User: How does a binder grip a helical surface where greasy isoleucines and a tyrosine lie right beside arginines and acidic side chains? The target is a Sigma-54 factor interaction domain-containing protein from Bacteroidota, possibly just one domain of it.

Target: MNDRKEDIPDRIQTFLEDISNIYKAKKKTIQKEAIELLQKHSWTGNIRELRNVVERLVIMSESTITPEDVKKYL

Starting nanobody: EVQLLESGGGEVQPGGSLRLSCAASGFTFSDVFMHWYRQAPGKQREWVSTIDTQGIIFYAESVKGRFTISRDNAKNTLYLQMSSLRAEDTAVYYCARLDYGGRITMVWGQGTLVTVKP

The two are predicted to dock like this:
Amino acid sequence: MNDRKEDIPDRIQTFLEDISNIYKAKKKTIQKEAIELLQKHSWTGNIRELRNVVERLVIMSESTITPEDVKKYL
Amino acid sequence: EVQLLESGGGEVQPGGSLRLSCAASGFTFSDVFMHWYRQAPGKQREWVSTIDTQGIIFYAESVKGRFTISRDNAKNTLYLQMSSLRAEDTAVYYCARLDYGGRITMVWGQGTLVTVKP
Repeated sequence: MNDRKEDIPDRIQTFLEDISNIYKAKKKTIQKEAIELLQKHSWTGNIRELRNVVERLVIMSESTITPEDVKKYL
Repeated sequence: EVQLLESGGGEVQPGGSLRLSCAASGFTFSDVFMHWYRQAPGKQREWVSTIDTQGIIFYAESVKGRFTISRDNAKNTLYLQMSSLRAEDTAVYYCARLDYGGRITMVWGQGTLVTVKP
């Protein structure tokens, strides 16, 4: 994976939008502090790892992904 | 090519049990989340359960305590053990996974019908 930490927030939003559309009629959102936790995480450079975490978060949240959700499932 | 084939559906009485299976091929089964969805006649598909790559399990509130999802990565097979079945559980049950090639999409099996008769 050739992505930099600065690209992570945009990637999270793209995954969130696409996955949320597939699972539910309503779009799910993510709080900025939750994005910050994901951005600080030491990713192995594997985009699949990030996609798996976002998928887990979408399944678990009601409508908004919180920093508490990230702490549970990261 | 990705293939998902559900089996194990049938007719049961209320309170009965069924075990659904989903045979998977064409991908590395252990690397992806696996899902069960269901669609009752005239309704939208609804999420039932998910098991992730680490074995963490999630259920819709309507099935918690009655359904158990599991996976056997050595056999590339996903399972749904259903118990205490109710009329509202009548639906076509689909196994599914997300496909991350290009645009993210859901890949579905053909479905297996579960009918709970009064």

Expert: It has to cover the nonpolar patches while leaving the charges paired or in water. All the complexes discussed here are models, so each binding outcome is a prediction, not a measurement. Numbering runs sequentially along each chain, not by an antibody scheme.

User: What does M106→W in the nanobody's CDR3 do?

Expert: The methionine rests against target I22 and Y23. With tryptophan, predicted affinity is higher, and this mutant becomes the parent sequence. W106 keeps both contacts and adds a hydrogen bond to the I22 backbone. That bond and the broader ring probably outweigh losses elsewhere, including binder H35's hydrogen bond to target E55.

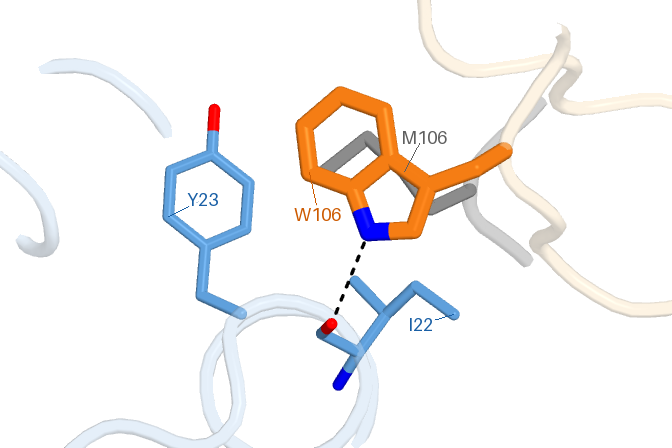
M106→W beside target I22 and Y23, with the old side chain gray, the new one orange and target residues blue. These views use one predicted model apiece and draw its polar contacts as dashes; the text goes by what most predictions agree on, which may be fewer bonds.

User: What about F29→L in CDR1 with W106→L?

Expert: F29 has no steady target contact, while W106 holds target I22 and Y23. The mutant ranks far worse and has no reliable pose. Leucine cannot donate the indole's hydrogen bond, but losing F29 might also unsettle CDR1.

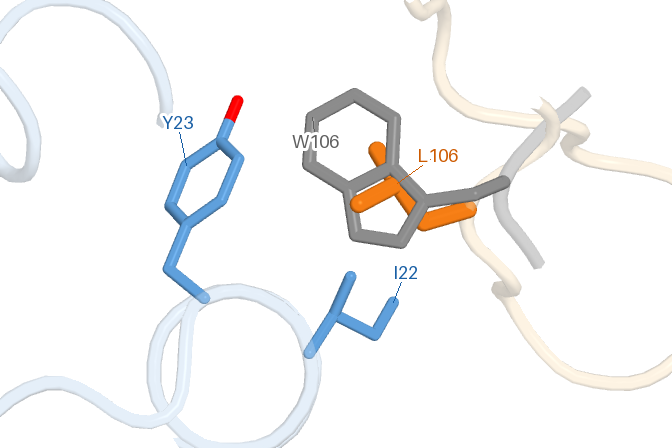
W106→L near target I22 and Y23.

User: And F33→N in CDR1 with I56→L in CDR2?

Expert: F33 lies across target N52, E55, R56 and I59, and binder I56 touches target Y73. Predicted affinity is much lower, and the binder's placement is uncertain. A small amide probably cannot replace the ring's broad surface, though either change could contribute.

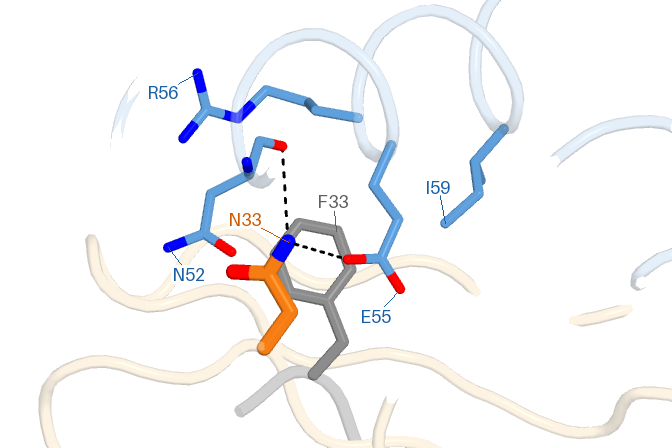
F33→N with target N52, E55, R56 and I59.

User: Suppose those positions take F33→E and I56→W instead.

Expert: The same ring and the same contact with target Y73 are at stake. This pair ranks far worse, without a dependable binding mode. Glutamate could pair with target R56 but might be repelled by E55, and the tryptophan may be too bulky.

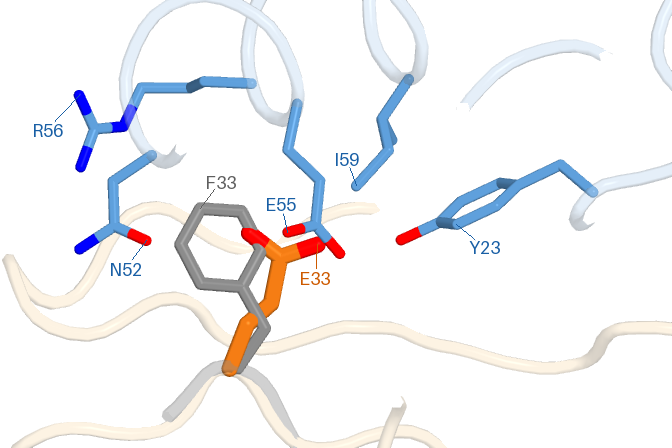
F33→E laid onto the parent's pose, among target Y23, N52, E55, R56 and I59.

User: How about T53→V in CDR2 with L98→F in CDR3?

Expert: T53 grazes target N52 and R56, and L98 sits against target I22 and Y23. The result is a much lower predicted affinity, with no trustworthy pose. Phenylalanine may crowd the helix, but its effect cannot be separated from losing the threonine hydroxyl.

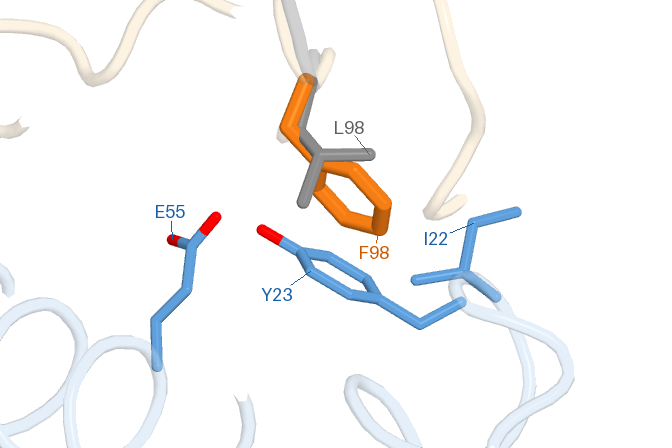
L98→F laid onto the parent's pose, near target I22, Y23 and E55.

User: What does Q54→L in CDR2 do?

Expert: The glutamine only brushes target R56. The mutant ranks about the same, so the parent sequence stays. Leucine lies more fully against that arginine, apparently to little benefit.

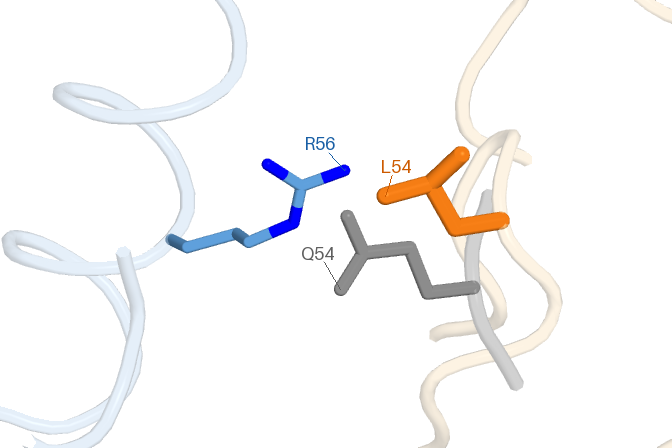
Q54→L beside target R56.

User: And Q54→L combined with L98→V?

Expert: Q54 skims target R56, while L98 meets target I22 and Y23. This mutant ranks better, and both changes enter the parent sequence. L54 hardly reaches R56, and V98 keeps only I22. However, binder Y100 gains packing against target I19 and E55, and binder I56 against target R56. Since Q54→L alone is neutral, the smaller valine probably lets its neighbours settle closer.

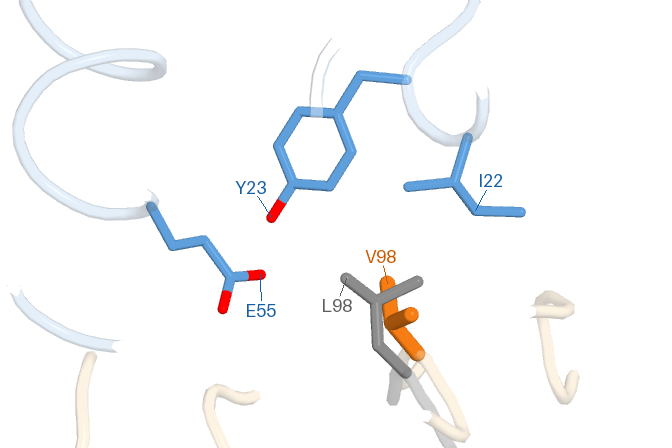
L98→V with target I22, Y23 and E55.

User: What happens with F33→L alone?

Expert: The phenylalanine spans target N52, E55, R56 and I59. Predicted affinity is far lower with leucine, which reaches only N52 and E55. Being hydrophobic seems insufficient here without the ring's reach and flat face.

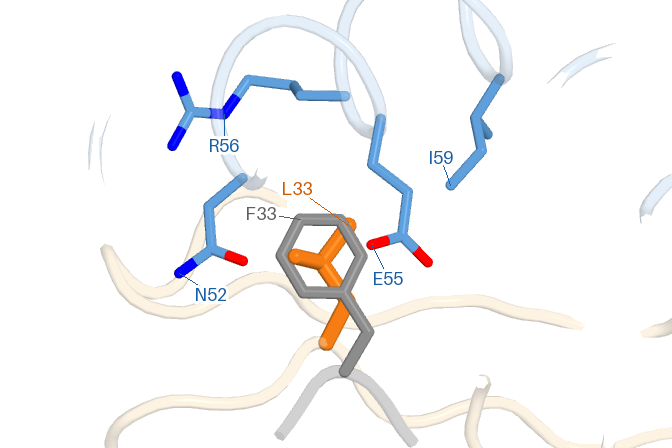
F33→L facing target N52, E55, R56 and I59.

User: What if F33→L comes with V98→L?

Expert: F33 covers that same patch, and V98 touches target I22. The pair ranks far worse. L98 reaches target I19, I22 and E55, and binder D31 and H35 gain hydrogen bonds, but binder Y100 loses its packing on E55. L33 again misses target R56 and I59, a loss the new contacts apparently cannot offset.

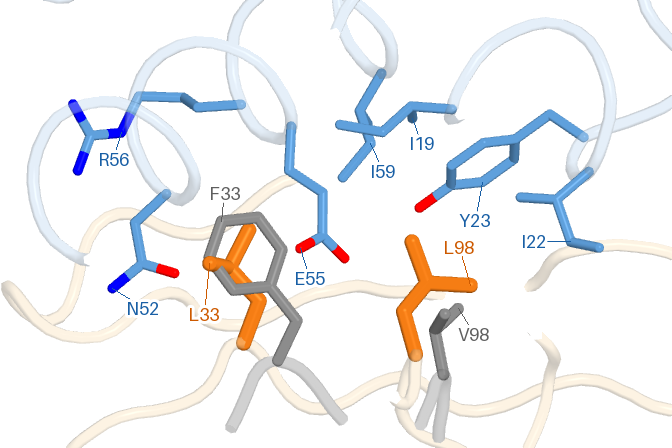
F33→L and V98→L with target I19, I22, Y23, N52, E55, R56 and I59.

User: How does F58→A in CDR2 fare?

Expert: F58 leans on target R56, I59, M60 and Y73. Predicted affinity is higher with alanine, which joins the parent sequence. A58 merely grazes I59 and M60, and binder Y100 loses target I19, so the contacts do not explain the gain. Perhaps the large ring fits awkwardly.

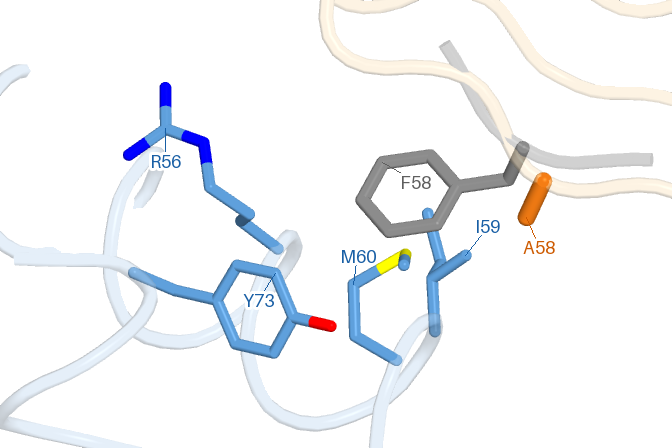
F58→A near target R56, I59, M60 and Y73.

User: What about T53→S with I104→V in CDR3?

Expert: T53 lightly touches target N52 and R56, and I104 rests on target D18 and I22. The mutant ranks much worse and cannot be placed reliably. Each change removes just one carbon, suggesting that a close fit matters at one or both positions.

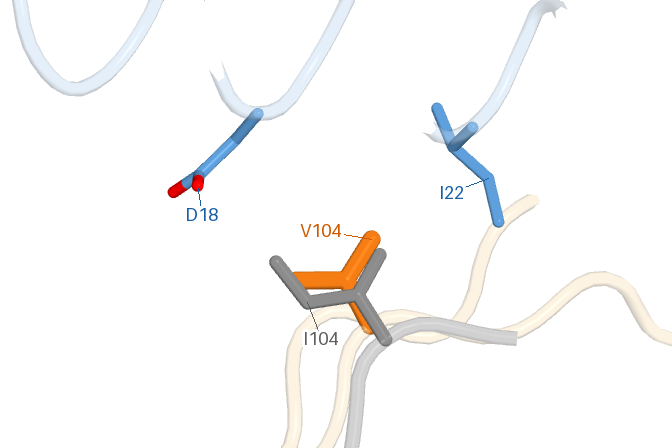
I104→V beside target D18 and I22.

User: And Y100→F in CDR3?

Expert: The tyrosine lies against target R51 and E55 and hydrogen-bonds to E55. With phenylalanine, predicted affinity is far lower and no convincing pose emerges. Only the hydroxyl is removed, so its bond to the carboxylate is probably an anchor.

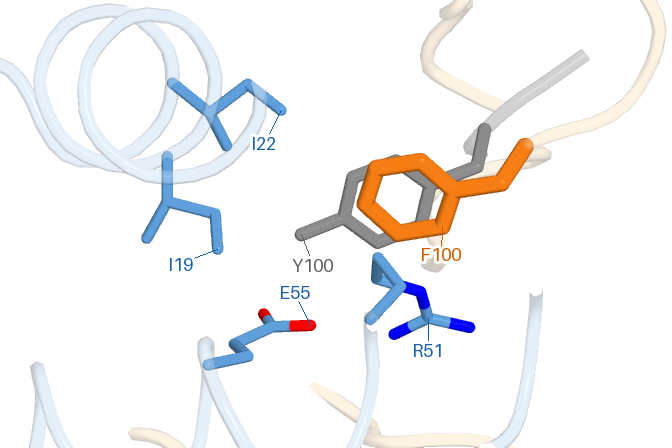
Y100→F among target I19, I22, R51 and E55.

User: What comes of H35→Y in CDR1 with Y100→A?

Expert: H35 just reaches target Y23, while Y100 holds target R51 and E55. This combination ranks far worse. Y35 touches target I22 and hydrogen-bonds to E55, and A100 retains R51, but the binder shifts and its F33 loses target R56 and I59. A bond to E55 from another position seems a poor substitute.

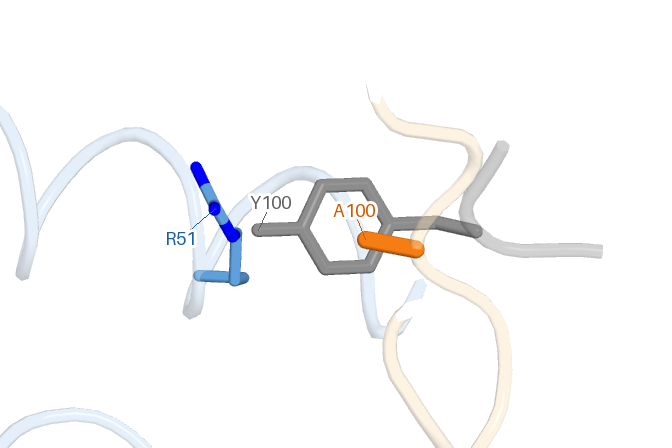
Y100→A near target R51, with the old binder laid onto the new pose.

User: How about L54→R with V98→L?

Expert: L54 now lies against target R56, and V98 against target I22. Predicted affinity comes out much lower. R54 hydrogen-bonds to the backbone of target Y73 but brings positive charge close to R56. L98 adds target Y23, while binder I56, Y100 and I104 lose some packing. Repulsion and the larger leucine may both contribute.

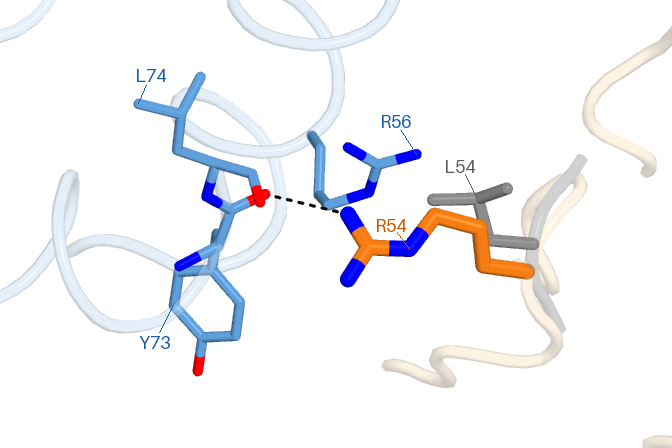
L54→R with target R56, Y73 and L74.

User: And T53→S with Y100→Q?

Expert: T53 sits at the edge of target N52 and R56, and Y100 engages target R51 and E55. The mutant ranks far worse, leaving the pose uncertain. Glutamine can donate hydrogen bonds but probably lacks the needed reach and rigidity; the serine may also cost something.

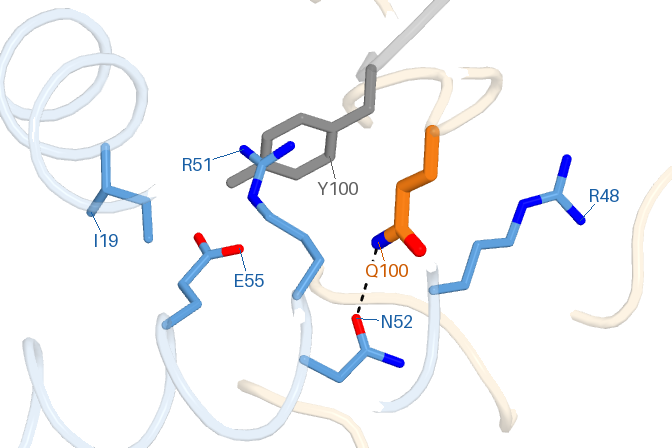
Y100→Q among target I19, R48, R51, N52 and E55.

User: What does I56→V do?

Expert: Binder I56 contacts target R56 and M60. Predicted affinity is essentially unchanged, so the parent sequence stays. Valine keeps both contacts and adds target Y73, suggesting that either branched side chain fits.

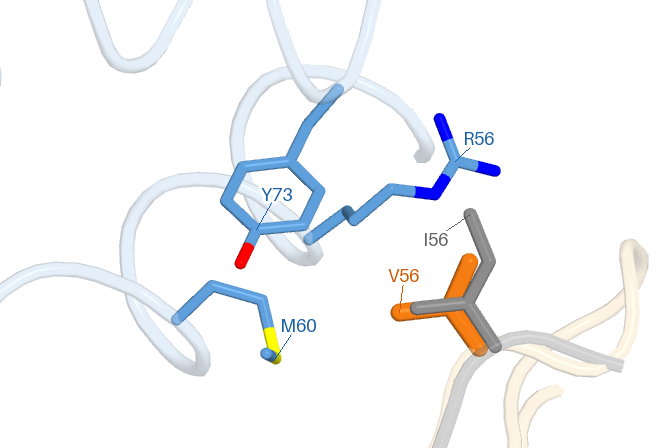
I56→V beside target R56, M60 and Y73.

User: Which design is best overall, and what does this target want?

Expert: The best carries Q54→L, F58→A, L98→V and M106→W. It ranks far better than the start, with a moderately confident predicted interface.

Its sequence: EVQLLESGGGEVQPGGSLRLSCAASGFTFSDVFMHWYRQAPGKQREWVSTIDTLGIIAYAESVKGRFTISRDNAKNTLYLQMSSLRAEDTAVYYCARVDYGGRITWVWGQGTLVTVKP

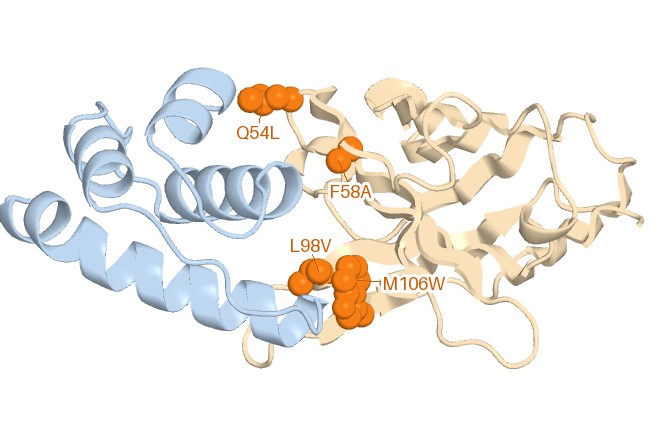
The final complex, with the target pale blue, the binder pale orange and side chains that differ from the start as orange spheres.

The predictions favor three aromatic anchors on the binder: F33 across target N52, E55, R56 and I59; Y100 with its hydroxyl on target E55; and W106 covering target I22 and Y23 while bonding to the I22 backbone. Binder D31 and D52 form modelled salt bridges with target R48 and R56, though no mutant tests them.

Around these, the predictions favor aliphatic binder residues: valine at 98, alanine at 58, isoleucine or valine at 56, and possibly the full isoleucine at 104. They argue against shrinking F33 or removing Y100's hydroxyl and, less certainly, against bulk at 98 or positive charge beside target R56. Extra contacts alone do not guarantee higher predicted affinity.